Reshaping a nanobody against a Dorea DUF1492 protein

A lysine reached out from one of the target's helices, a positive charge right next to two leucines. It belonged to a mostly helical site on a DUF1492 domain-containing protein from Dorea, and facing it was a nanobody of 123 residues. All the structures and binding outcomes described here were computed, and none was measured.

Target sequence: MYEQDYIIRMNNEVIRTMVKLLLNKDTGVPVDISDGAIKGENKKMLDAANGQSGIDNIKKMEEEILTLVDANKEGALEKALVFYGYLNELTEDELLSGNYSHEKIKKGLKMIAERYGILNVIDLIYR

Starting nanobody: QVQLQESGGGLVQAGGSLRLSCAASERITDNFIVGWFRQAPGREREFLAQILWASGFTYYAESVKDRTTISRDNAKNTVYLEMNNLNADDTGIYFCAATQIIIGGSVTFKEYWGQGTQVTVSS

Predicted structure:
């Protein structure tokens, strides 16, 4: 319980840091991953992926999003960070039903951080 | 308290190159990101390039990446910007900026800005 609250908070801090460092350095409207409309869109994507609950397809969606990040597609990084932000708000039981966890969110965020050369910064946040 | 001092500005011929330097008053540590911005008269400040101090990873604005290089000299506590094939649109004030990532109960960012150095491109 205590450790679970810690990883959830740290994942949020890491996501916020990655948005600041990788997305909000150009001019324009800053990305706000806490926006309710964006969260609703992510939930729709998960639900539409397959059947009863989109949670069953978390790993498939993660693979698709990370493929777009690897291909450097426009908007892929934003989608990835919004996706992990949504997952991080789910309960551990909800994530487990999709064979996922808050620890796997951490792993996914670190993979992206490594690609963009900021892993050492992100590791300091996780300690 | 970090203070940043830009140098290397001035008048440059179209088609030429510039090399700017940014010296920090204190040692830059691994929790810093240092970069360059510019501002043309009547326009918003525009990101050009940055370097992550810990890893040396560099990142460039798409509009200038083909002709721009950011680098550092860790021993001299200095960051450089080189830009080639200059044109009139490159005229403006060039700023060195640093972001310090502070990790405590939460993550915060402290930003430091130099005074800027004027670059004027003539034909």
């Amino acid at each position: 319980m205590y450790e679970q609250d810690y990883i959830i908070r740290m994942n949020n801090e890491v996501i916020r840091t990655m948005v600041k460092l990788l997305l909000n350095k150009d001019t324009g409207v800053p990305v706000d991953i806490s926006d309710g409309a964006i969260k609703g869109e992510n939930k729709k994507m998960l639900d539409a992926a397959n059947g009863q609950s989109g949670i069953d397809n978390i790993k498939k969606m993660e693979e698709e999003i990370l493929t777009l990040v690897d291909a450097n597609k426009e908007g892929a990084l934003e989608k990835a960070l919004v996706f992990y932000g949504y997952l991080n708000e789910l309960t551990e039981d909800e994530l487990l039903s999709g064979n996922y966890s808050h620890e796997k969110i951490k792993k996914g965020l670190k993979m992206i951080a490594e690609r963009y050369g900021i892993l050492n910064v992100i590791d300091l946040i996780y300690r | 308290q970090v203070q940043l001092q830009e140098s290397g500005g001035g008048l440059v011929q179209a088609g030429g190159s510039l090399r700017l330097s940014c010296a920090a008053s204190e040692r830059i540590t691994d929790n810093f990101i240092v970069g360059w911005f510019r501002q043309a008269p009547g326009r918003e400040r525009e990101f050009l390039a940055q370097i992550l101090w810990a890893s040396g990873f560099t990142y460039y604005a798409e509009s200038v990446k083909d002709r721009t290089t950011i680098s550092r000299d860790n021993a001299k506590n200095t960051v450089y910007l080189e830009m080639n094939n200059l044109n009139a649109d490159d005229t403006g004030i060039y700023f060195c900026a640093a972001t310090q990532i502070i990790i405590g109960g939460s993550v915060t960012f402290k930003e430091y800005w130099g005074q800027g150095t004027q670059v004027t491109v003539s034909s």

Residues are numbered sequentially along each chain, not by an antibody scheme. That lysine was the target's Lys20. The nanobody's CDR3 loop lay across it and reached the target's Glu13, Arg16, Leu124 and Ile125. CDR2 covered the target's Tyr116 to Ile118, while Ile33 in CDR1 rested on the target's Leu21. Each mutant was built on the running best, initially the starting design, and compared with it.

The first mutant, E111Y, replaced a CDR3 glutamate that formed a salt bridge with the target's Lys20. The predicted effect on binding was negative. The mutant could not be placed reliably on the target, plausibly because tyrosine has no negative charge to offer the lysine.

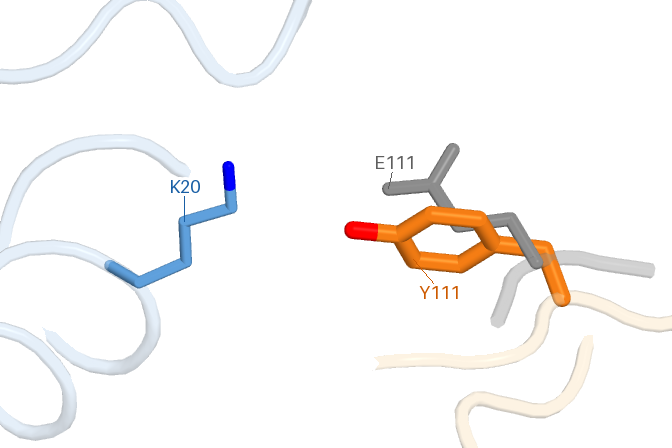
E111Y beside the target's Lys20, with the old side chain in gray, the new one in orange and target residues in blue. Dashes in these pictures mark polar contacts in a single prediction; only those that persist from model to model count as bonds in the text.

F57I changed a CDR2 phenylalanine that lay against the target's Tyr116 and Gly117. With this substitution, the binder was expected to bind less tightly, and no clear binding position emerged. A flat ring probably covers the exposed backbone of a glycine better than a branched side chain can.

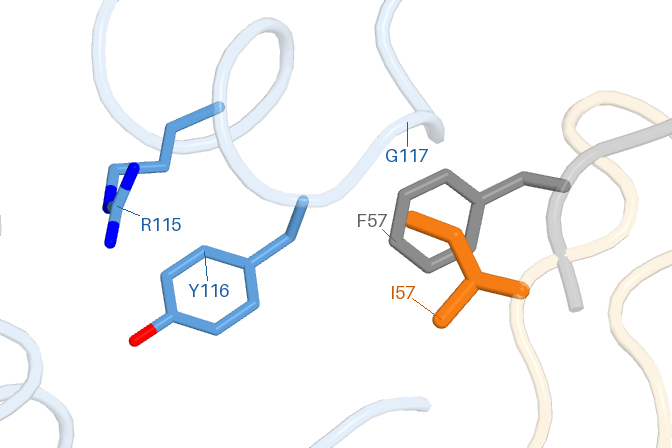
F57I with the target's Arg115, Tyr116 and Gly117.

G104Y and F109D came together in CDR3. Gly104 had no consistent contact with the target, whereas Phe109 rested on the target's Thr17 and Lys20. The variant was predicted to perform worse than the running best, and its placement was uncertain. Aspartate may have removed useful nonpolar surface, or tyrosine may have restricted a turn that needed glycine's flexibility.

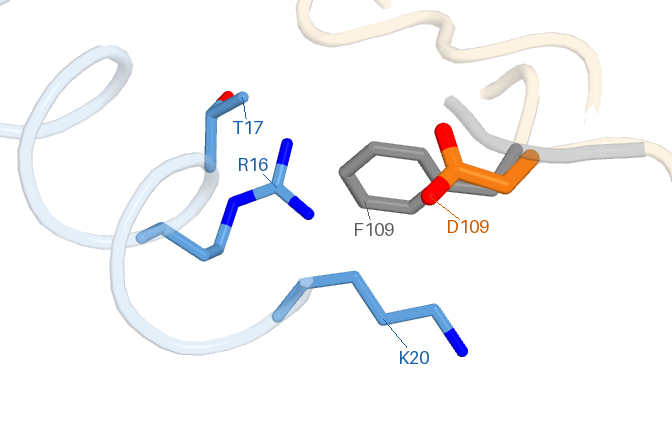
F109D near the target's Arg16, Thr17 and Lys20, with the variant laid onto the earlier design's pose.

Another CDR3 mutant combined S106A and V107Y. Ser106 only grazed the target's Glu13, while Val107 hydrogen-bonded through its backbone to the target's Glu13 and Arg16 and leaned on its Ile125. In the model, the pair appeared to impair binding, leaving no dependable complex. Tyrosine's bulk or the lost serine hydroxyl could have been responsible.

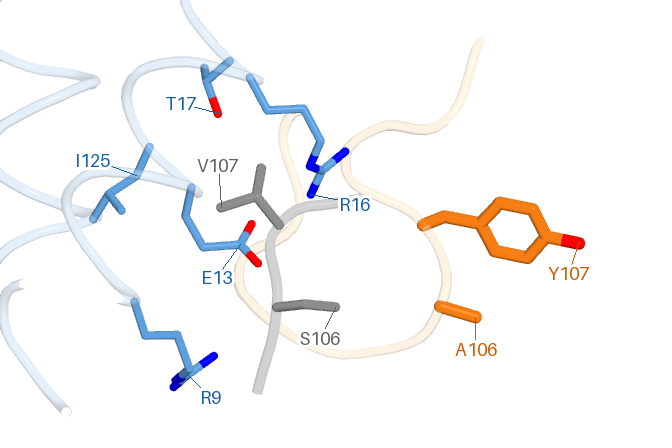
V107Y and S106A near the target's Glu13, Arg16 and Ile125, with the variant laid onto the earlier design's pose.

L52I moved the branch point of a CDR2 side chain that sat against the target's Ile118. This form of the binder was predicted to grip the target more tightly, and it became the running best. Ile52 kept the same partner, but the binder's Tyr59 gained contact with the target's Leu22 and a hydrogen bond to the backbone of the target's Tyr116. Branching nearer the backbone may have settled CDR2 into a better fit.

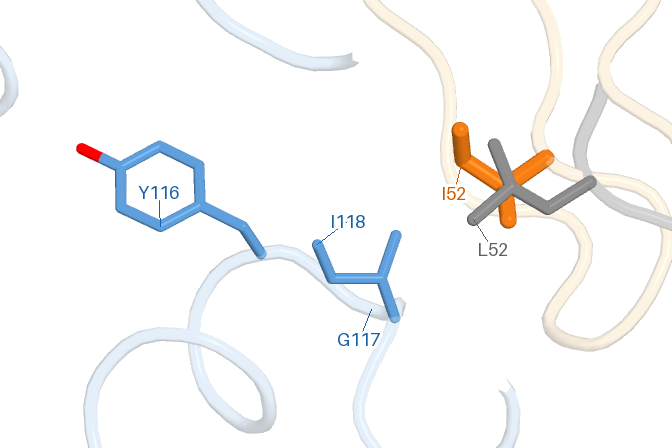
L52I with the target's Tyr116, Gly117 and Ile118.

F57E put a glutamate in place of the ring covering the target's Tyr116 and Gly117. Relative to the running best, it made a far poorer binder in the prediction, with no reliable placement. Like isoleucine, glutamate lacks a flat aromatic face, and burying its charge probably added a further cost.

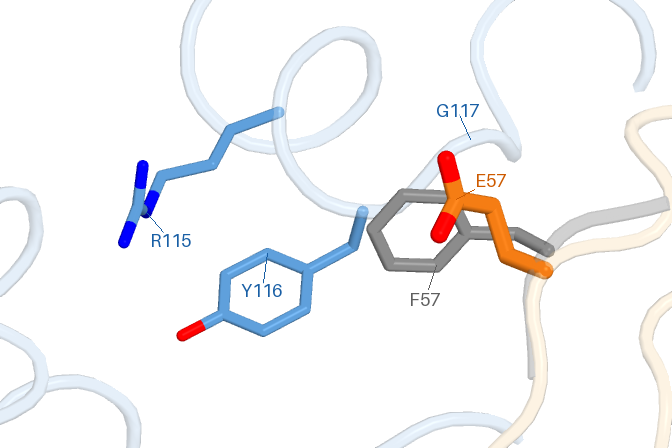
F57E with the target's Arg115, Tyr116 and Gly117.

V107I added one carbon to the valine that touched the target's Ile125 and made backbone hydrogen bonds to its Glu13 and Arg16. The computed effect on binding was negative. Ile107 kept the Ile125 contact and the bond to Arg16, but it pressed against Glu13 instead of bonding to it. The extra bulk seemed to have nudged the loop out of position.

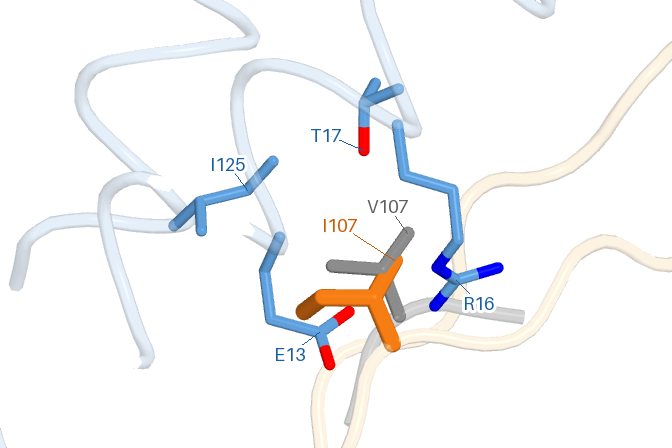
V107I among the target's Glu13, Arg16, Thr17 and Ile125.

E111Q swapped the acid paired with the target's Lys20 for an amide of almost the same shape. The binder was expected to bind less tightly, and its position on the target became uncertain. Since tyrosine and glutamine both fell short, the charge itself was probably what mattered.

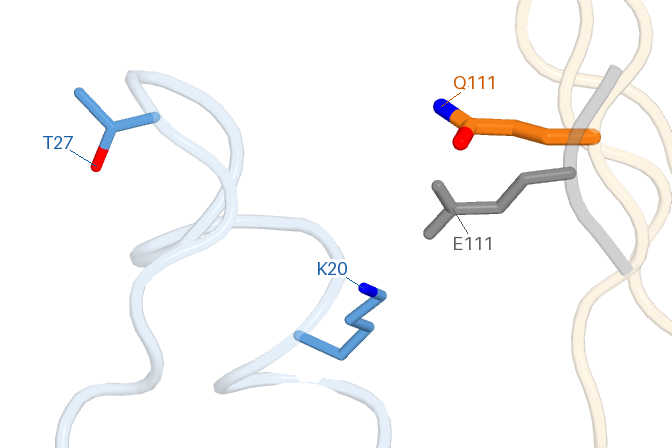
E111Q near the target's Lys20 and Thr27.

The next mutant paired I103L with F109D. In CDR3, Ile103 lay on the target's Leu124 and Ile125, and Phe109 on its Thr17 and Lys20. The variant was predicted to perform far worse than the running best, and no trustworthy complex emerged. Both mutants carrying Asp109 had lost ground, suggesting that a ring on the lysine's hydrocarbon stem was worth more than another nearby acid. F109D was never tried alone, however, so its partners may have contributed.

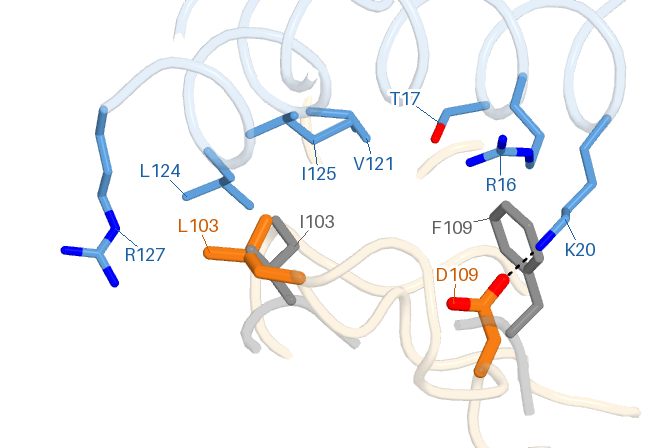
I103L and F109D with the target's Thr17, Lys20, Leu124 and Ile125 among the residues drawn.

S55M changed a CDR2 serine that nestled against the target's Gly117 and hydrogen-bonded to its backbone. As modeled, the substitution appeared to impair binding severely, and the binder had no well-defined placement. Methionine has no hydroxyl for that bond and was probably too long for so close an approach.

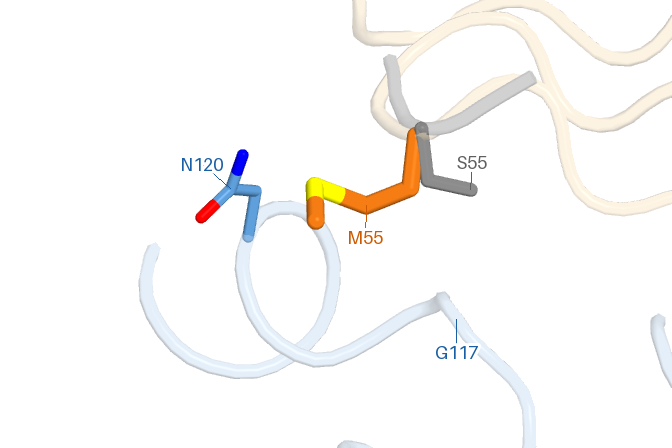
S55M near the target's Gly117 and Asn120.

V107Y was then tried alone, replacing the valine that met the target's Glu13, Arg16 and Ile125. This form was predicted to grip the target far less tightly and could not be positioned with confidence. Tyrosine was therefore damaging without S106A, at least in this background. Together with the isoleucine result, this suggested little room for anything larger than valine.

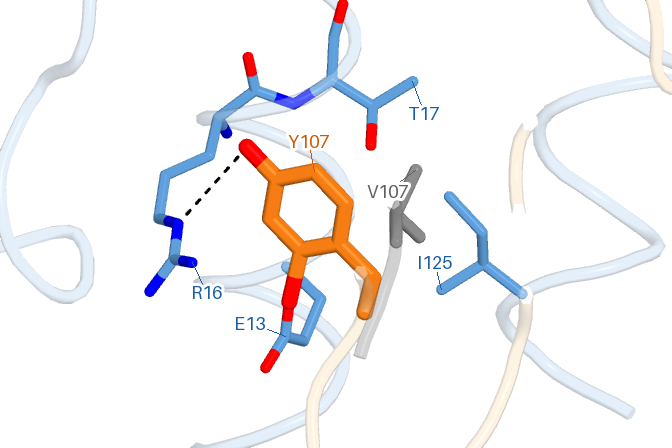
V107Y among the target's Glu13, Arg16, Thr17 and Ile125.

Y59L replaced the CDR2 tyrosine that lay against the target's Leu22 and Tyr116 and hydrogen-bonded to the backbone of the latter. Relative to the running best, it made a better predicted binder, and it was carried forward alongside L52I. Leu59 lost the hydrogen bond and only brushed the target's Leu22, Lys25 and Tyr116, so the contacts did not explain the gain.

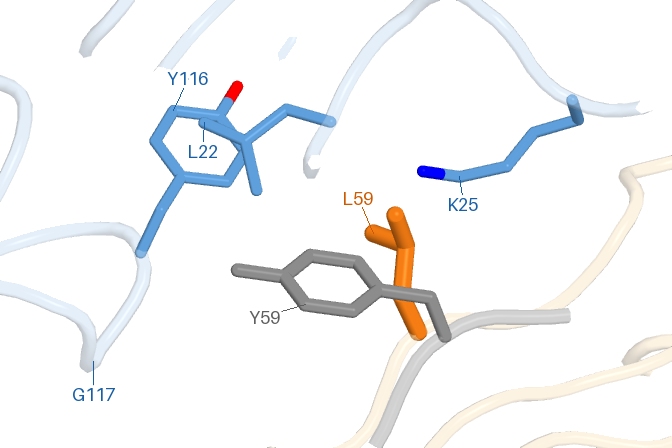
Y59L with the target's Leu22, Lys25, Tyr116 and Gly117.

I101V and S106T arrived together in CDR3. Ile101 rested on the target's Leu21 and Val121, and Ser106 made only glancing contact with its Glu13. The predicted effect on binding was positive, and both substitutions joined the running best. Val101 kept the same nonpolar partners, while Thr106 hydrogen-bonded to the target's Glu13 and Arg16. Threonine may have held its hydroxyl in a better orientation, or the smaller valine may have let the loop sit closer. Neither was tested alone.

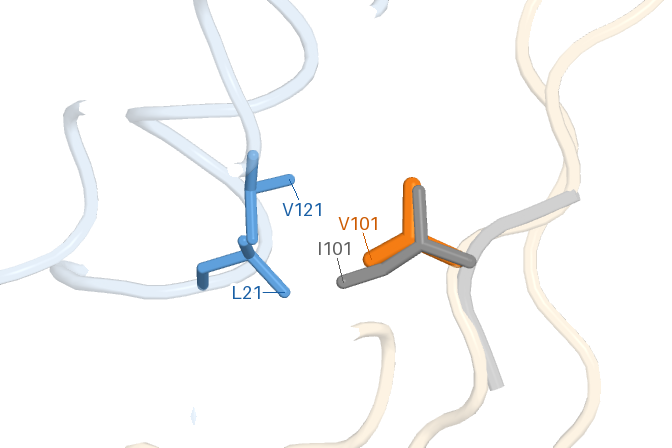
I101V with the target's Leu21 and Val121.

Another mutant combined S55L and T99Q. Ser55 touched the target's Gly117 and bonded to its backbone, while Thr99 in CDR3 lightly brushed the target's Lys20 and Leu21. With this pair, the binder was expected to bind far less tightly, and no convincing placement was found. Leucine, like methionine, traded a small hydroxyl for nonpolar bulk, which could account for the loss, although T99Q may have shared the blame.

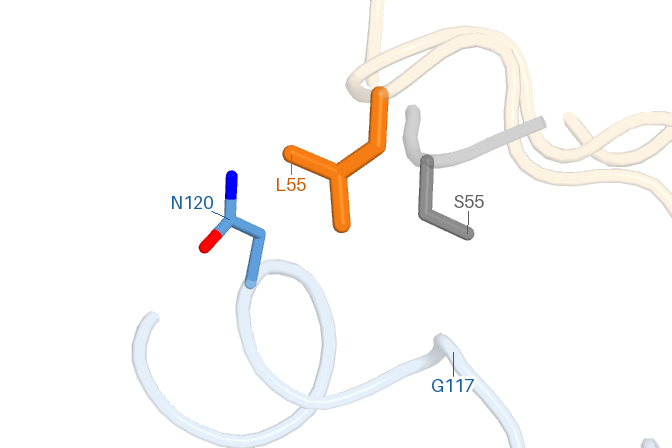
S55L near the target's Gly117 and Asn120.

Q100E introduced a charge at a CDR3 position that had no lasting contact with the target. The variant was predicted to perform on par with the running best and was not kept. Glu100 also stayed clear of the target, which probably explained why the charge made so little difference.

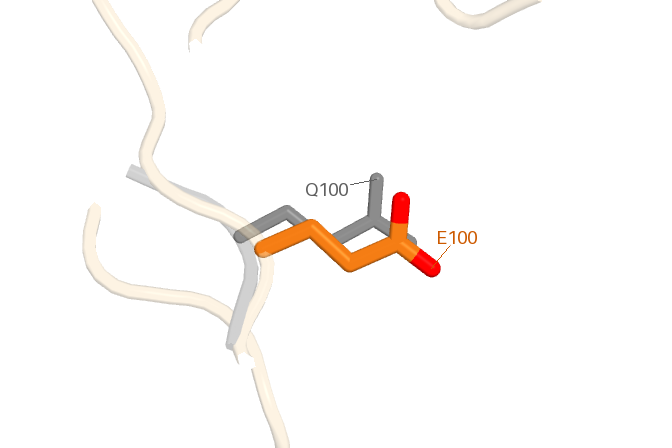
Q100E, with no target residue close enough to be drawn.

L59R changed the CDR2 leucine, which by then lay against the target's Tyr116. In the model, it appeared to impair binding severely. Arg59 no longer rested on that tyrosine and merely skimmed the target's Leu21, Leu22 and Lys25. A positive charge was probably unwelcome between nonpolar side chains and a lysine.

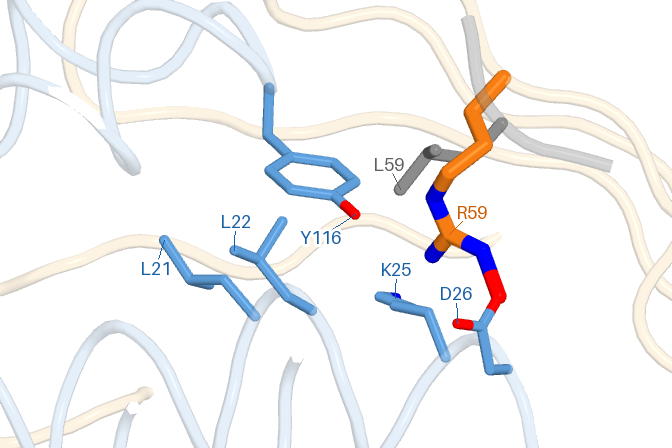
L59R with the target's Leu21, Leu22, Lys25, Asp26 and Tyr116.

The best design overall carried L52I, Y59L, I101V and S106T. It was predicted to bind far better than the starting nanobody, though its modeled interface was only moderately confident.

Final nanobody: QVQLQESGGGLVQAGGSLRLSCAASERITDNFIVGWFRQAPGREREFLAQIIWASGFTLYAESVKDRTTISRDNAKNTVYLEMNNLNADDTGIYFCAATQVIIGGTVTFKEYWGQGTQVTVSS

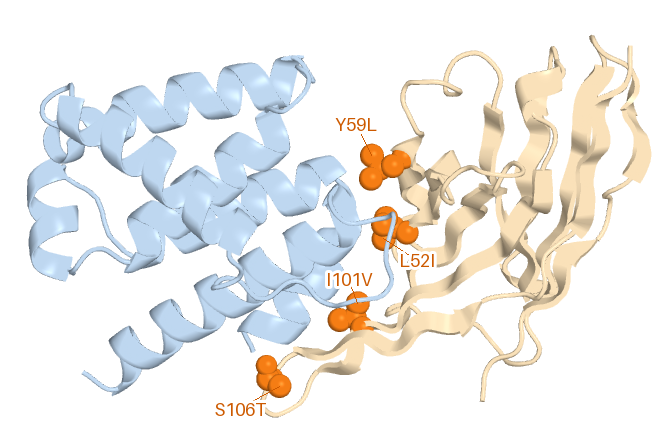
The whole final complex, with the target in pale blue, the binder in pale orange and side chains that differ from the start as orange spheres.

Around the target's Lys20, the predictions favored an acid at binder position 111 and, less certainly, a phenylalanine at 109. Along the target's Arg115 to Ile118, they favored a small hydrogen-bonding serine at 55, an aromatic ring at 57, isoleucine at 52 and leucine at 59. At the target's Glu13 and Arg16, they favored a compact valine at 107 with its backbone free to bond, and threonine at 106 in combination with valine at 101.

Nonpolar binder side chains at 33, 101 and 103 covered the target's Leu21, Val121, Leu124 and Ile125. The framework's Phe37, Phe47 and neighboring CDR2 residue Gln50 met the target's Lys25, although these were never varied. The predictions argued against extra bulk at 55 or 107, losing the charge at 111 or the ring at 57, and placing a positive charge at 59.